The target is a Rho guanine nucleotide exchange factor from Bacillota.

Target sequence: MTKDIFLSLKGLQFGVNEQTEELETITPADYYLRNGSHYVVYDELLEGCEETIKNMIKFKDSSLEVIKRGSMNVHMIFEENKKNITTYATPYGNILIGIDTGTIRIDEQEDRISVEVDYTLEANYQYLADCQIRMNLLPRKEEIKLLEH

Starting antibody Fv, numbered sequentially along each chain: VH: EVQLVESGGALVQPGRSLRLSCAASGFTFKLHGMHWVRQAPGKGLEWVSGIGVVETNTGYADSVKGRFTISRDNAKNSLYLQVNSLRAEDTALYYCVKTLGSLLQFRLLLGGFDYWGQGTLVTVSS VL: DIVMTQFPLSLPVTPGEPASISCRSSQSLLDSDGNNLLDWYLQKPGQSPQLLIYLASKRLSGVPDRFSGSGSGTDFTLKISRVEAEDVGVYYCMQSLELPTFGQGTRLEIK

Here is the predicted structure of the unmutated complex.
């Protein structure tokens, strides 16, 4: 896997009418492998907005972390078969957002990395949605690669 | 293709009750905060009530606290406002409002009212 | 409650000239992440309000770049660099640090 990649990232949730609602990002990204952990760095454009958010996705084995920085600051932790809880303060009171991770599947090929994360969203310990993250990393071809041939 | 369609506004006498409804489509309703905002004829905007992704995470303006109840039905993609003990000063166009942030992006935002319905008119008159 | 005060309340302008609308809050709108929780809305005649600016300075996609927001803490400004006829309407600021409250509105009119 090269440093310069294309990232396909889909957030999926399963709705009442069985239609998958997804938020899809297809974007250039930077890829790094450090101490056995995979890192993907990219800019995210918020839906309906001109704002970009700096993202880092870190994953290894049975864990994945999503870190967002900017006008939105997020650190979400997905650990296979574990629940991670984040407290959100609101003027109406605090709410607890739970990420109950089922499976994390990482398929590493020489020229492709695919990640799937199955999880359940909870709010104040109540079920809210069944969700999936699908991530695909592909090398970007460069003119330099053609010249090396 | 986000759509918010309000209904239930009517001409009623003081002291009566109404149930306002908002049908939502084109976004993942259960993962967004929702609000009601009203505008009396010829007047400015007034926030009335809001509800988070948790049904008990609710807030009310002082002017309606104890008389109005906000609720949501995620299975029906619907937001409600039960308006009780109506007064002349509650006469207004009531807007259903969506927030910008989504929990699918791990963002809860109480402001950023990016989509508004056309409103449903409540008139309280003798 | 956070009181939001707008000025001026009425703003007649000549097309092509700049306009500036001020909003003051009774307390700081900074949250723990360093964001100012202030929005700007435009209500054109006969229409529902529309969001222009969120987090004090972030322009919603599709909003013309002649609109800009600035300010921090308690003092905020919406600027229109060159007013167009379609910009006529009432502008509202709103805070969402606590239970949301709107300013009184500023009516922008063409002279």
């Amino acid at each position: 896997m090269t440093k310069d990649i294309f990232l396909s990232l889909k957030g999926l949730q399963f709705g009442v009418n069985e239609q998958t609602e997804e938020l899809e990002t297809i974007t250039p990204a930077d890829y790094y492998l450090r101490n056995g952990s995979h890192y993907v760095v990219y800019d995210e454009l918020l839906e309906g907005c001109e704002e970009t958010i700096k993202n880092m996705i870190k994953f290894k084995d049975s864990s994945l972390e999503v870190i967002k920085r900017g006008s939105m600051n997020v650190h979400m932790i997905f650990e296979e078969n574990k629940k991670n809880i984040t407290t959100y303060a609101t003027p109406y009171g605090n709410i607890l957002i739970g990420i109950d991770t089922g499976t994390i599947r990482i398929d590493e090929q020489e020229d492709r990395i695919s990640v799937e994360v199955d999880y359940t969203l909870e709010a104040n310990y109540q079920y809210l949605a069944d969700c999936q993250i699908r991530m695909n990393l592909l090398p970007r071809k460069e003119e330099i690669k053609l010249l090396e041939h | 293709e986000v759509q918010l369609v309000e209904s239930g506004g009517a001409l009623v006498q003081p002291g009566r009750s109404l149930r306002l409804s908002c049908a939502a489509s084109g976004f993942t309703f259960k993962l967004h905060g929702m609000h009601w905002v009203r505008q009396a004829p010829g007047k400015g905007l007034e926030w009335v009530s809001g509800i988070g992704v948790v049904e008990t995470n609710t807030g009310y303006a002082d002017s309606v606290k104890g008389r109005f109840t906000i609720s949501r039905d995620n299975a029906k993609n619907s937001l409600y406002l039960q308006v009780n003990s109506l007064r002349a000063e509650d006469t207004a166009l009531y807007y259903c409002v969506k927030t910008l942030g989504s929990l699918l992006q791990f963002r809860l935002l109480l402001g950023g009212f990016d989509y508004w319905g056309q409103g449903t008119l409540v008139t309280v008159s003798s | 409650d956070i009181v939001m005060t707008q000025f001026p309340l009425s703003l007649p302008v000549t097309p092509g000239e700049p306009a500036s609308i001020s909003c003051r809050s009774s307390q700081s709108l900074l949250d723990s992440d360093g964001n100012n929780l202030l929005d700007w809305y435009l209500q054109k005649p006969g229409q529902s309000p529309q969001l222009l600016i969120y987090l004090a300075s972030k322009r919603l996609s599709g909003v013309p770049d002649r609109f800009s927001g600035s300010g921090s803490g308690t003092d905020f400004t919406l600027k229109i660099s060159r007013v167009e006829a379609e910009d006529v309407g009432v502008y509202y600021c709103m805070q969402s640090l606590e239970l949301p409250t709107f300013g009184q509105g500023t009516r922008l009119e063409i002279k």

All structures and binding effects here are predicted from computer models of the interface, not measured.

Design 1 makes the edit light Ser61Glu. Relative to the starting antibody, our first reference, it seems to disfavor complex formation in the model. Light Ser61, in CDR-L2, rests against target Gly48, and their backbones share a hydrogen bond. Glutamate gives up this arrangement and lies against target Glu47, where repulsion between like charges is a plausible cost. The serine stays.

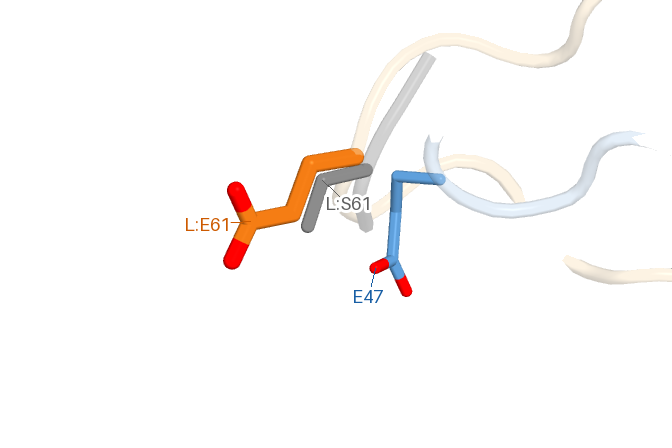
Light Ser61Glu beside target Glu47, with the old binder laid onto the new pose, the old side chain gray, the new one orange and the target blue. Dashes in these pictures mark polar contacts in a single prediction; a bond that most other predictions lack is treated as absent in the text.

Design 2, heavy Phe27Tyr + Val54Gly, is expected to bind on par with the reference. Either ring at heavy position 27 only grazes the target. Removing the CDR-H2 valine sacrifices packing against target Ile95, Ala123 and Asn124, but the pose shifts: heavy His35 meets target Tyr92, and heavy Asn57 hydrogen-bonds to the nearby target backbone. Gains may offset losses, and neither edit is kept.

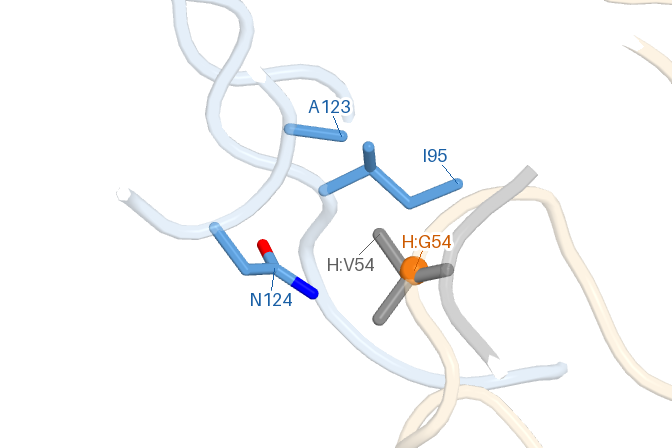
Heavy Val54Gly with target Ile95, Ala123 and Asn124.

Design 3 is heavy Leu110Ile + light Leu97Asn, a pair predicted to be neutral for binding. Heavy residue 110, in CDR-H3, stays hydrophobic and slides from target Thr90 and Pro91 to Pro91 and Tyr92. Light residue 97 hardly reaches target Pro91 in either form. The reference is unchanged.

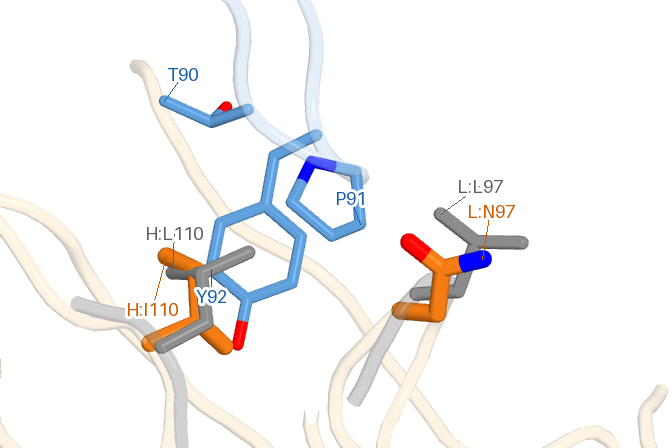
Heavy Leu110Ile + light Leu97Asn with target Thr90, Pro91 and Tyr92.

Design 4 combines heavy Leu109Tyr + light Tyr54Ile, which the model suggests favors complex formation over the reference. Heavy Leu109 has no steady partner, whereas the longer tyrosine reaches the nonpolar side chains of target Leu46 and Met72. In the light framework, isoleucine keeps the contact with target Cys49 but drops a hydrogen bond to Glu51. Heavy Arg107 also gains a salt bridge to target Glu44. The added CDR-H3 contacts offer an explanation, though we cannot separate the edits. Both enter the new reference.

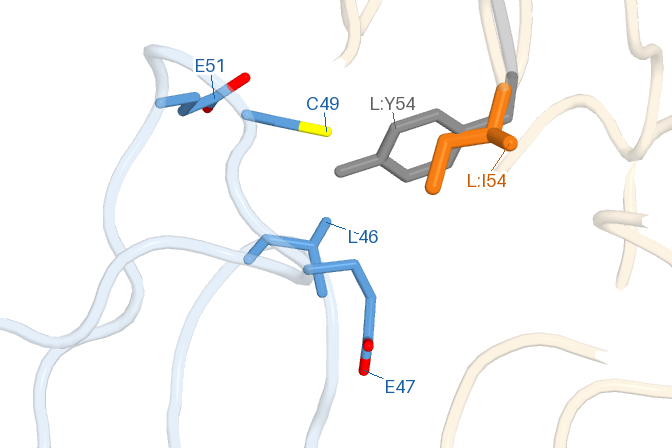
Light Tyr54Ile with target Leu46, Glu47, Cys49 and Glu51.

Design 5, heavy Gly101Phe, has predicted binding much like that of the reference. This CDR-H3 glycine only brushes target Glu47, while phenylalanine settles against target Leu46. The pose shifts, however, and heavy Lys30, Leu100 and Leu104 each lose some packing, which may cancel the benefit. The edit is not adopted.

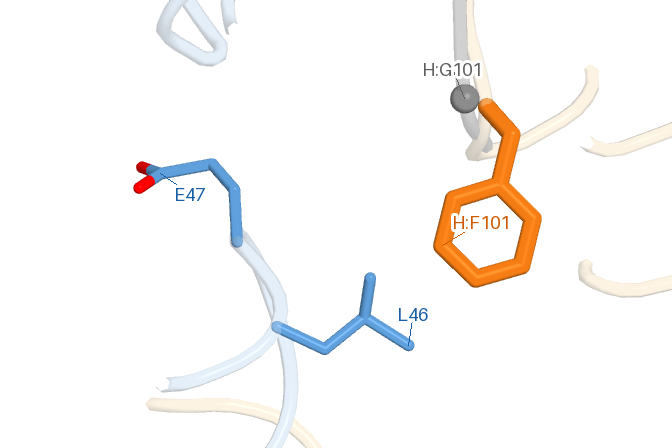
Heavy Gly101Phe with target Leu46 and Glu47.

Design 6 makes heavy Leu104Ala + light Arg59Tyr, and the computed effect on binding is detrimental. Heavy Leu104 nestles among target Gly11, Leu12, Gln13, Leu23 and Cys131, a space that alanine is too short to fill. In CDR-L2, tyrosine cannot reproduce the arginine's salt bridge to target Glu50. Either loss could account for the result, and both edits are dropped.

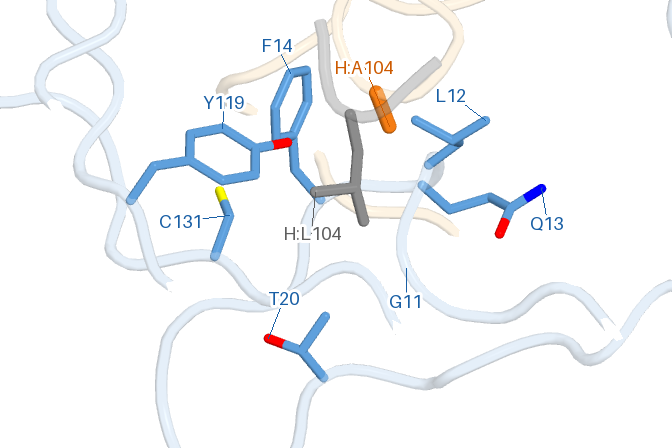
Heavy Leu104Ala with target residues including Gly11, Leu12, Gln13 and Cys131.

Design 7 is heavy Asn57Trp + Tyr109Met. Relative to the reference, it is predicted to disfavor complex formation. In CDR-H2, tryptophan lies against target Thr90, Asn94 and Ile95, but lacks the asparagine's hydrogen bond to Thr90 and its contact with Tyr92. Methionine finds no steady partner where tyrosine covered target Leu46 and Met72. Extra bulk at one site apparently does not repay these losses, so the reference stands.

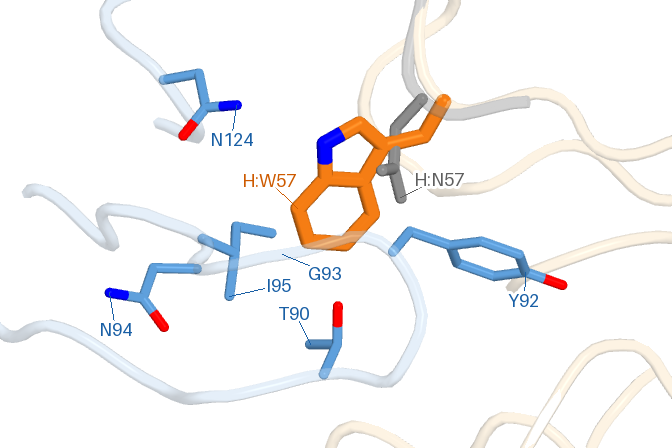
Heavy Asn57Trp with target residues including Thr90, Tyr92, Asn94 and Ile95.

Design 8, heavy Arg107Tyr, is expected to bind about as well as the reference. This CDR-H3 arginine forms salt bridges with target Glu44 and Glu47, but also sits near the positive charge of target Lys68. Tyrosine removes attraction and repulsion together and rests on target Leu46 and Met72. Salt bridges in a patch of mixed charge may thus be worth less than they appear. Arginine is retained.

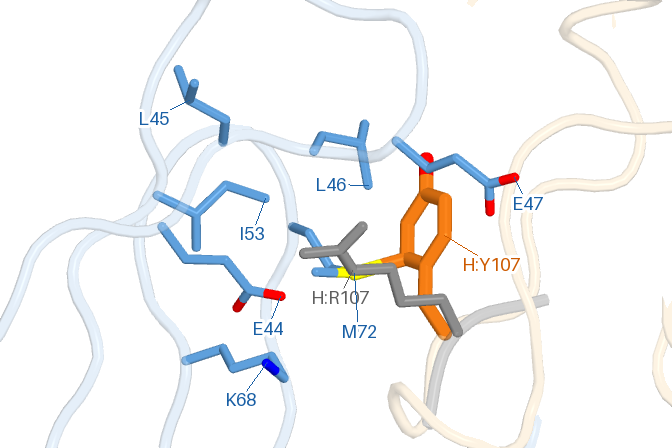
Heavy Arg107Tyr with target residues including Glu44, Leu46, Glu47, Lys68 and Met72.

Design 9 makes heavy Gln105Asn, which is predicted to be beneficial for binding. The CDR-H3 glutamine simply leans on target Leu23. Asparagine preserves that contact and adds hydrogen bonds to target Glu44, Glu47 and Lys68, while heavy Tyr109 also bonds to target Glu47. An amide can both donate and accept hydrogen bonds, which suits mixed charges, and the shorter side chain presumably places it better. This design becomes the reference.

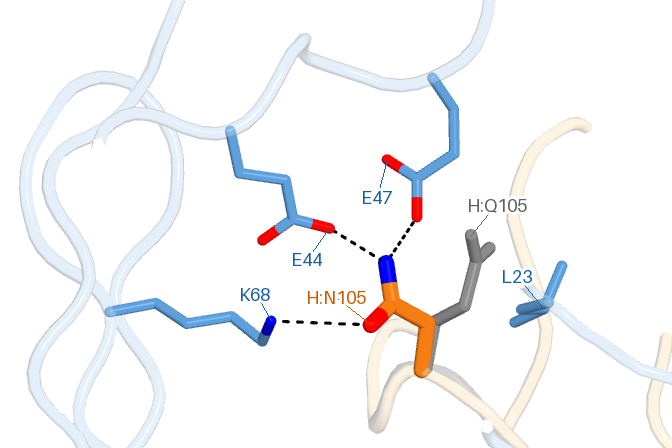
Heavy Gln105Asn with target Leu23, Glu44, Glu47 and Lys68.

Design 10, heavy Ile51Tyr + Leu100Arg, seems to disfavor the modelled complex relative to the reference. Heavy position 51 goes from marginal contact to no steady contact. The new arginine hydrogen-bonds to the backbone of target Glu47 without forming a salt bridge, while heavy Arg107 loses its bridge to target Glu44, and heavy Val54 and Phe106 lose some packing. The cost may lie in these indirect changes. Neither edit is kept.

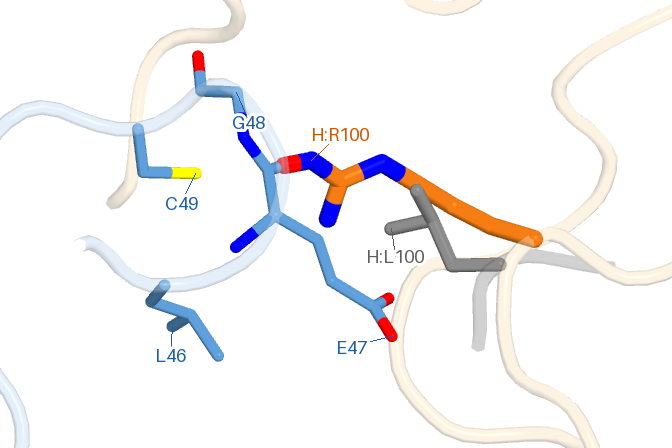
Heavy Leu100Arg with target Leu46, Glu47, Gly48 and Cys49.

Design 11, heavy Asn105His + Tyr109Trp, is expected to bind more weakly than the reference. Histidine touches target Met72 and abandons the hydrogen bonds to Glu44, Glu47 and Lys68. Tryptophan, in a shifted pose, leaves target Glu47 and Met72 for Thr90 and Ile95. Together the larger rings appear to dismantle the polar network of CDR-H3, and both are discarded.

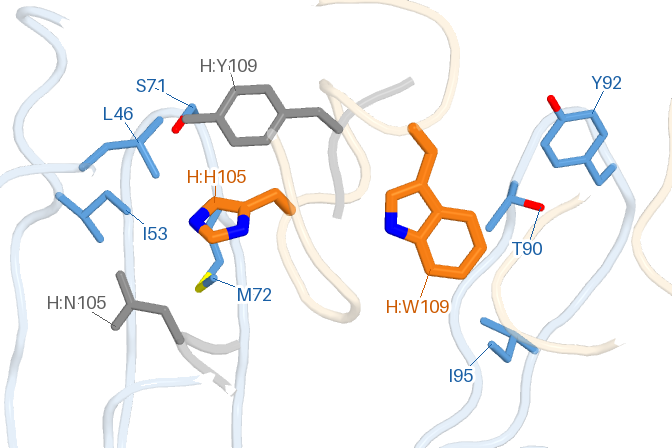
Heavy Asn105His + Tyr109Trp with target residues including Met72, Thr90 and Ile95, the old binder laid onto the new pose.

Design 12 makes light Lys58Phe, an edit computed to be detrimental to binding. The CDR-L2 lysine lies along target Leu46 and forms a salt bridge with target Glu51. Phenylalanine touches target Glu51 and Ser71 but offers the acid no countercharge, and the pose shifts. The lost charge pair is a likely cause, and lysine stays.

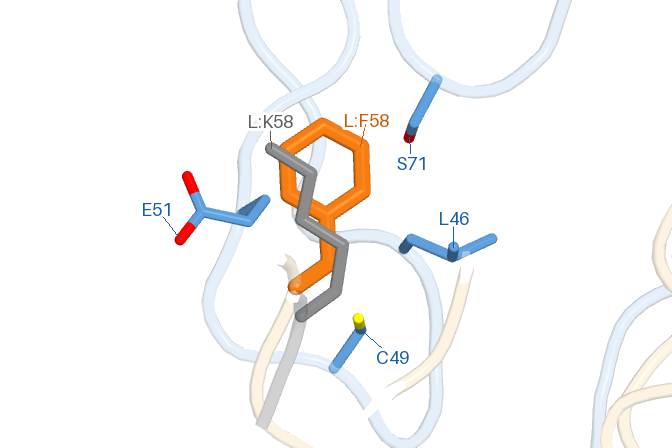
Light Lys58Phe with target Leu46, Cys49, Glu51 and Ser71.

Design 13 combines heavy Gly52Pro + Gly101Phe. Relative to the reference, the pair is predicted to favor complex formation. Both glycines scarcely reach the target. Now proline meets target Tyr92, and phenylalanine covers target Leu46, Glu47 and Met72. Heavy His35, Val53 and Thr56 also gain contacts with target Tyr92, Ile95 and Asn124, respectively, perhaps because proline steadies CDR-H2. Heavy Gly101Phe alone is neutral in design 5, but that background lacks heavy Asn105, so we cannot assign the gain to proline alone. Both edits pass into the reference.

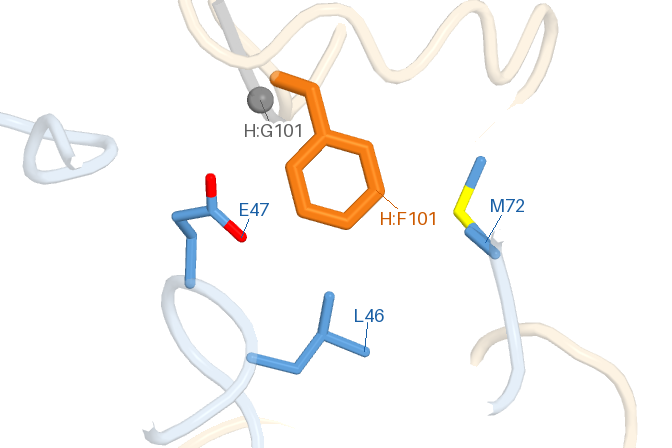
Heavy Gly101Phe with target Leu46, Glu47 and Met72.

Design 14, heavy Val53Ile + Phe101Lys, is expected to bind far more weakly than the reference. Heavy residue 53 moves from target Ile95 to Ala123. Lysine leaves the patch that phenylalanine covered and forms a salt bridge with target Glu21. The pose shifts, and heavy Thr56 and Asn105 lose their hydrogen bonds to target Asn124 and Glu47. The new charge pair seems a poor exchange for this disruption, and the reference is retained.

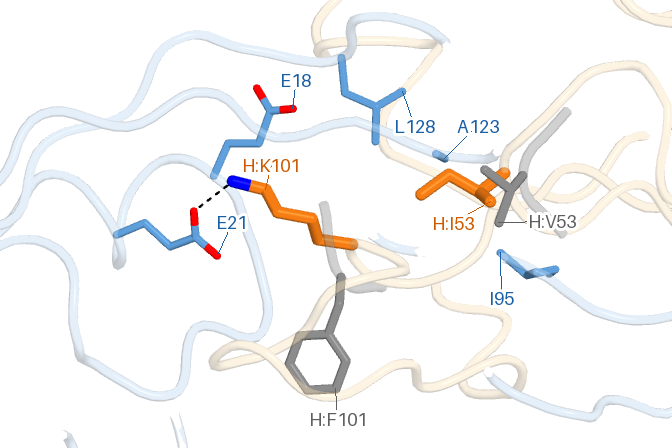
Heavy Val53Ile + Phe101Lys with target Glu18, Glu21, Ile95, Ala123 and Leu128, the old binder laid onto the new pose.

Design 15 makes heavy Gly26Thr + Phe27Gln, with a neutral predicted effect on binding. The original CDR-H1 residues only skim the target loop around Glu18 and Gln19. Threonine makes no lasting contact, and glutamine touches target Thr20. This rim of the interface appears tolerant. The edits are not carried forward.

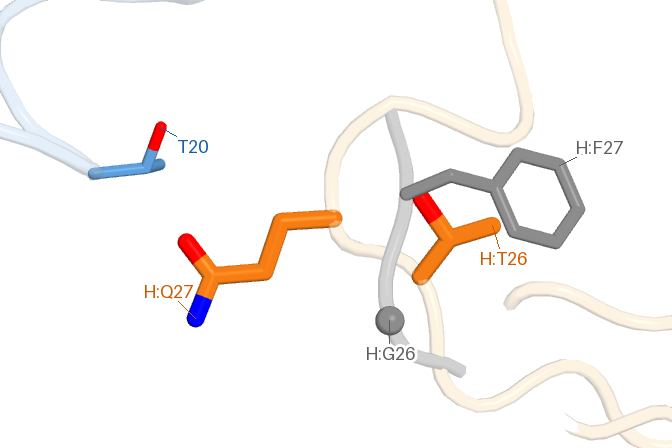
Heavy Gly26Thr + Phe27Gln with target Thr20.

Design 16 is heavy Leu108Asp. Relative to the reference, it is predicted to disfavor complex formation strongly. The CDR-H3 leucine sits against target Tyr88 and Ile95. Aspartate retains only Tyr88, and heavy Val53 and Asn57 also lose hold of target Ile95. A carboxylate on this largely nonpolar surface probably pays heavily for shedding water without finding a countercharge. Leucine stays.

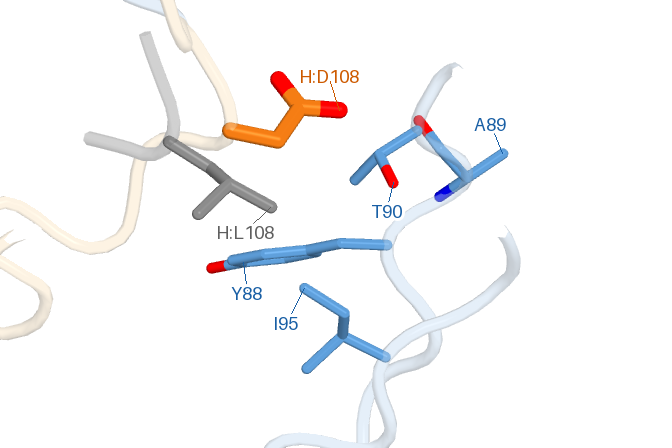
Heavy Leu108Asp with target Tyr88, Ala89, Thr90 and Ile95.

The best design overall is design 13, which is predicted to bind far better than the starting antibody. It carries heavy Gly52Pro + Gly101Phe + Gln105Asn + Leu109Tyr and light Tyr54Ile, and its interface is modelled with confidence.

Final sequence: VH: EVQLVESGGALVQPGRSLRLSCAASGFTFKLHGMHWVRQAPGKGLEWVSGIPVVETNTGYADSVKGRFTISRDNAKNSLYLQVNSLRAEDTALYYCVKTLFSLLNFRLYLGGFDYWGQGTLVTVSS VL: DIVMTQFPLSLPVTPGEPASISCRSSQSLLDSDGNNLLDWYLQKPGQSPQLLIILASKRLSGVPDRFSGSGSGTDFTLKISRVEAEDVGVYYCMQSLELPTFGQGTRLEIK

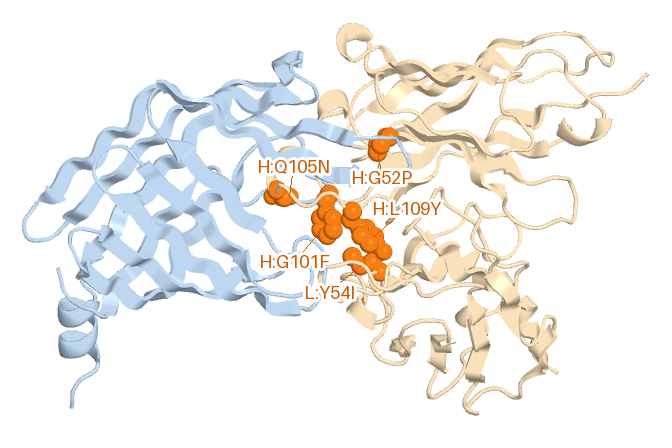
The whole final complex, with the target pale blue, the binder pale orange and the side chains that differ from the start as orange spheres.

For this target, the predictions favor a largely hydrophobic CDR-H3. Heavy Leu103, Leu104, Phe106 and Leu108 cover a surface that includes target Phe14, Met76, Tyr88, Ile95, Ile97 and Leu121, with the clearest evidence for a nonpolar side chain at heavy position 108. Heavy Phe101 and Tyr109 place rings against target Met72, while heavy His35, Trp47, Pro52 and Asn57 gather around target Tyr92. The gains involving heavy positions 52, 101 and 109 all come from paired edits, so their individual worth is uncertain.

At the target's charged edge, the predictions favor well-placed polar groups: a short amide at heavy position 105 near target Glu47, positive side chains at light positions 58 and 59 facing target Glu51 and Glu50, and serine at light position 61 beside target Gly48. Heavy positions 26 and 27 appear permissive, and heavy position 107 accepts arginine or tyrosine. The models argue against an acid at heavy position 108 or light position 61, and against replacing light Lys58 with a nonpolar ring. With less certainty, since the edits come in pairs, they also discourage shrinking heavy Leu104, putting lysine at heavy position 101, and replacing heavy Asn57 or Asn105 with bulky rings.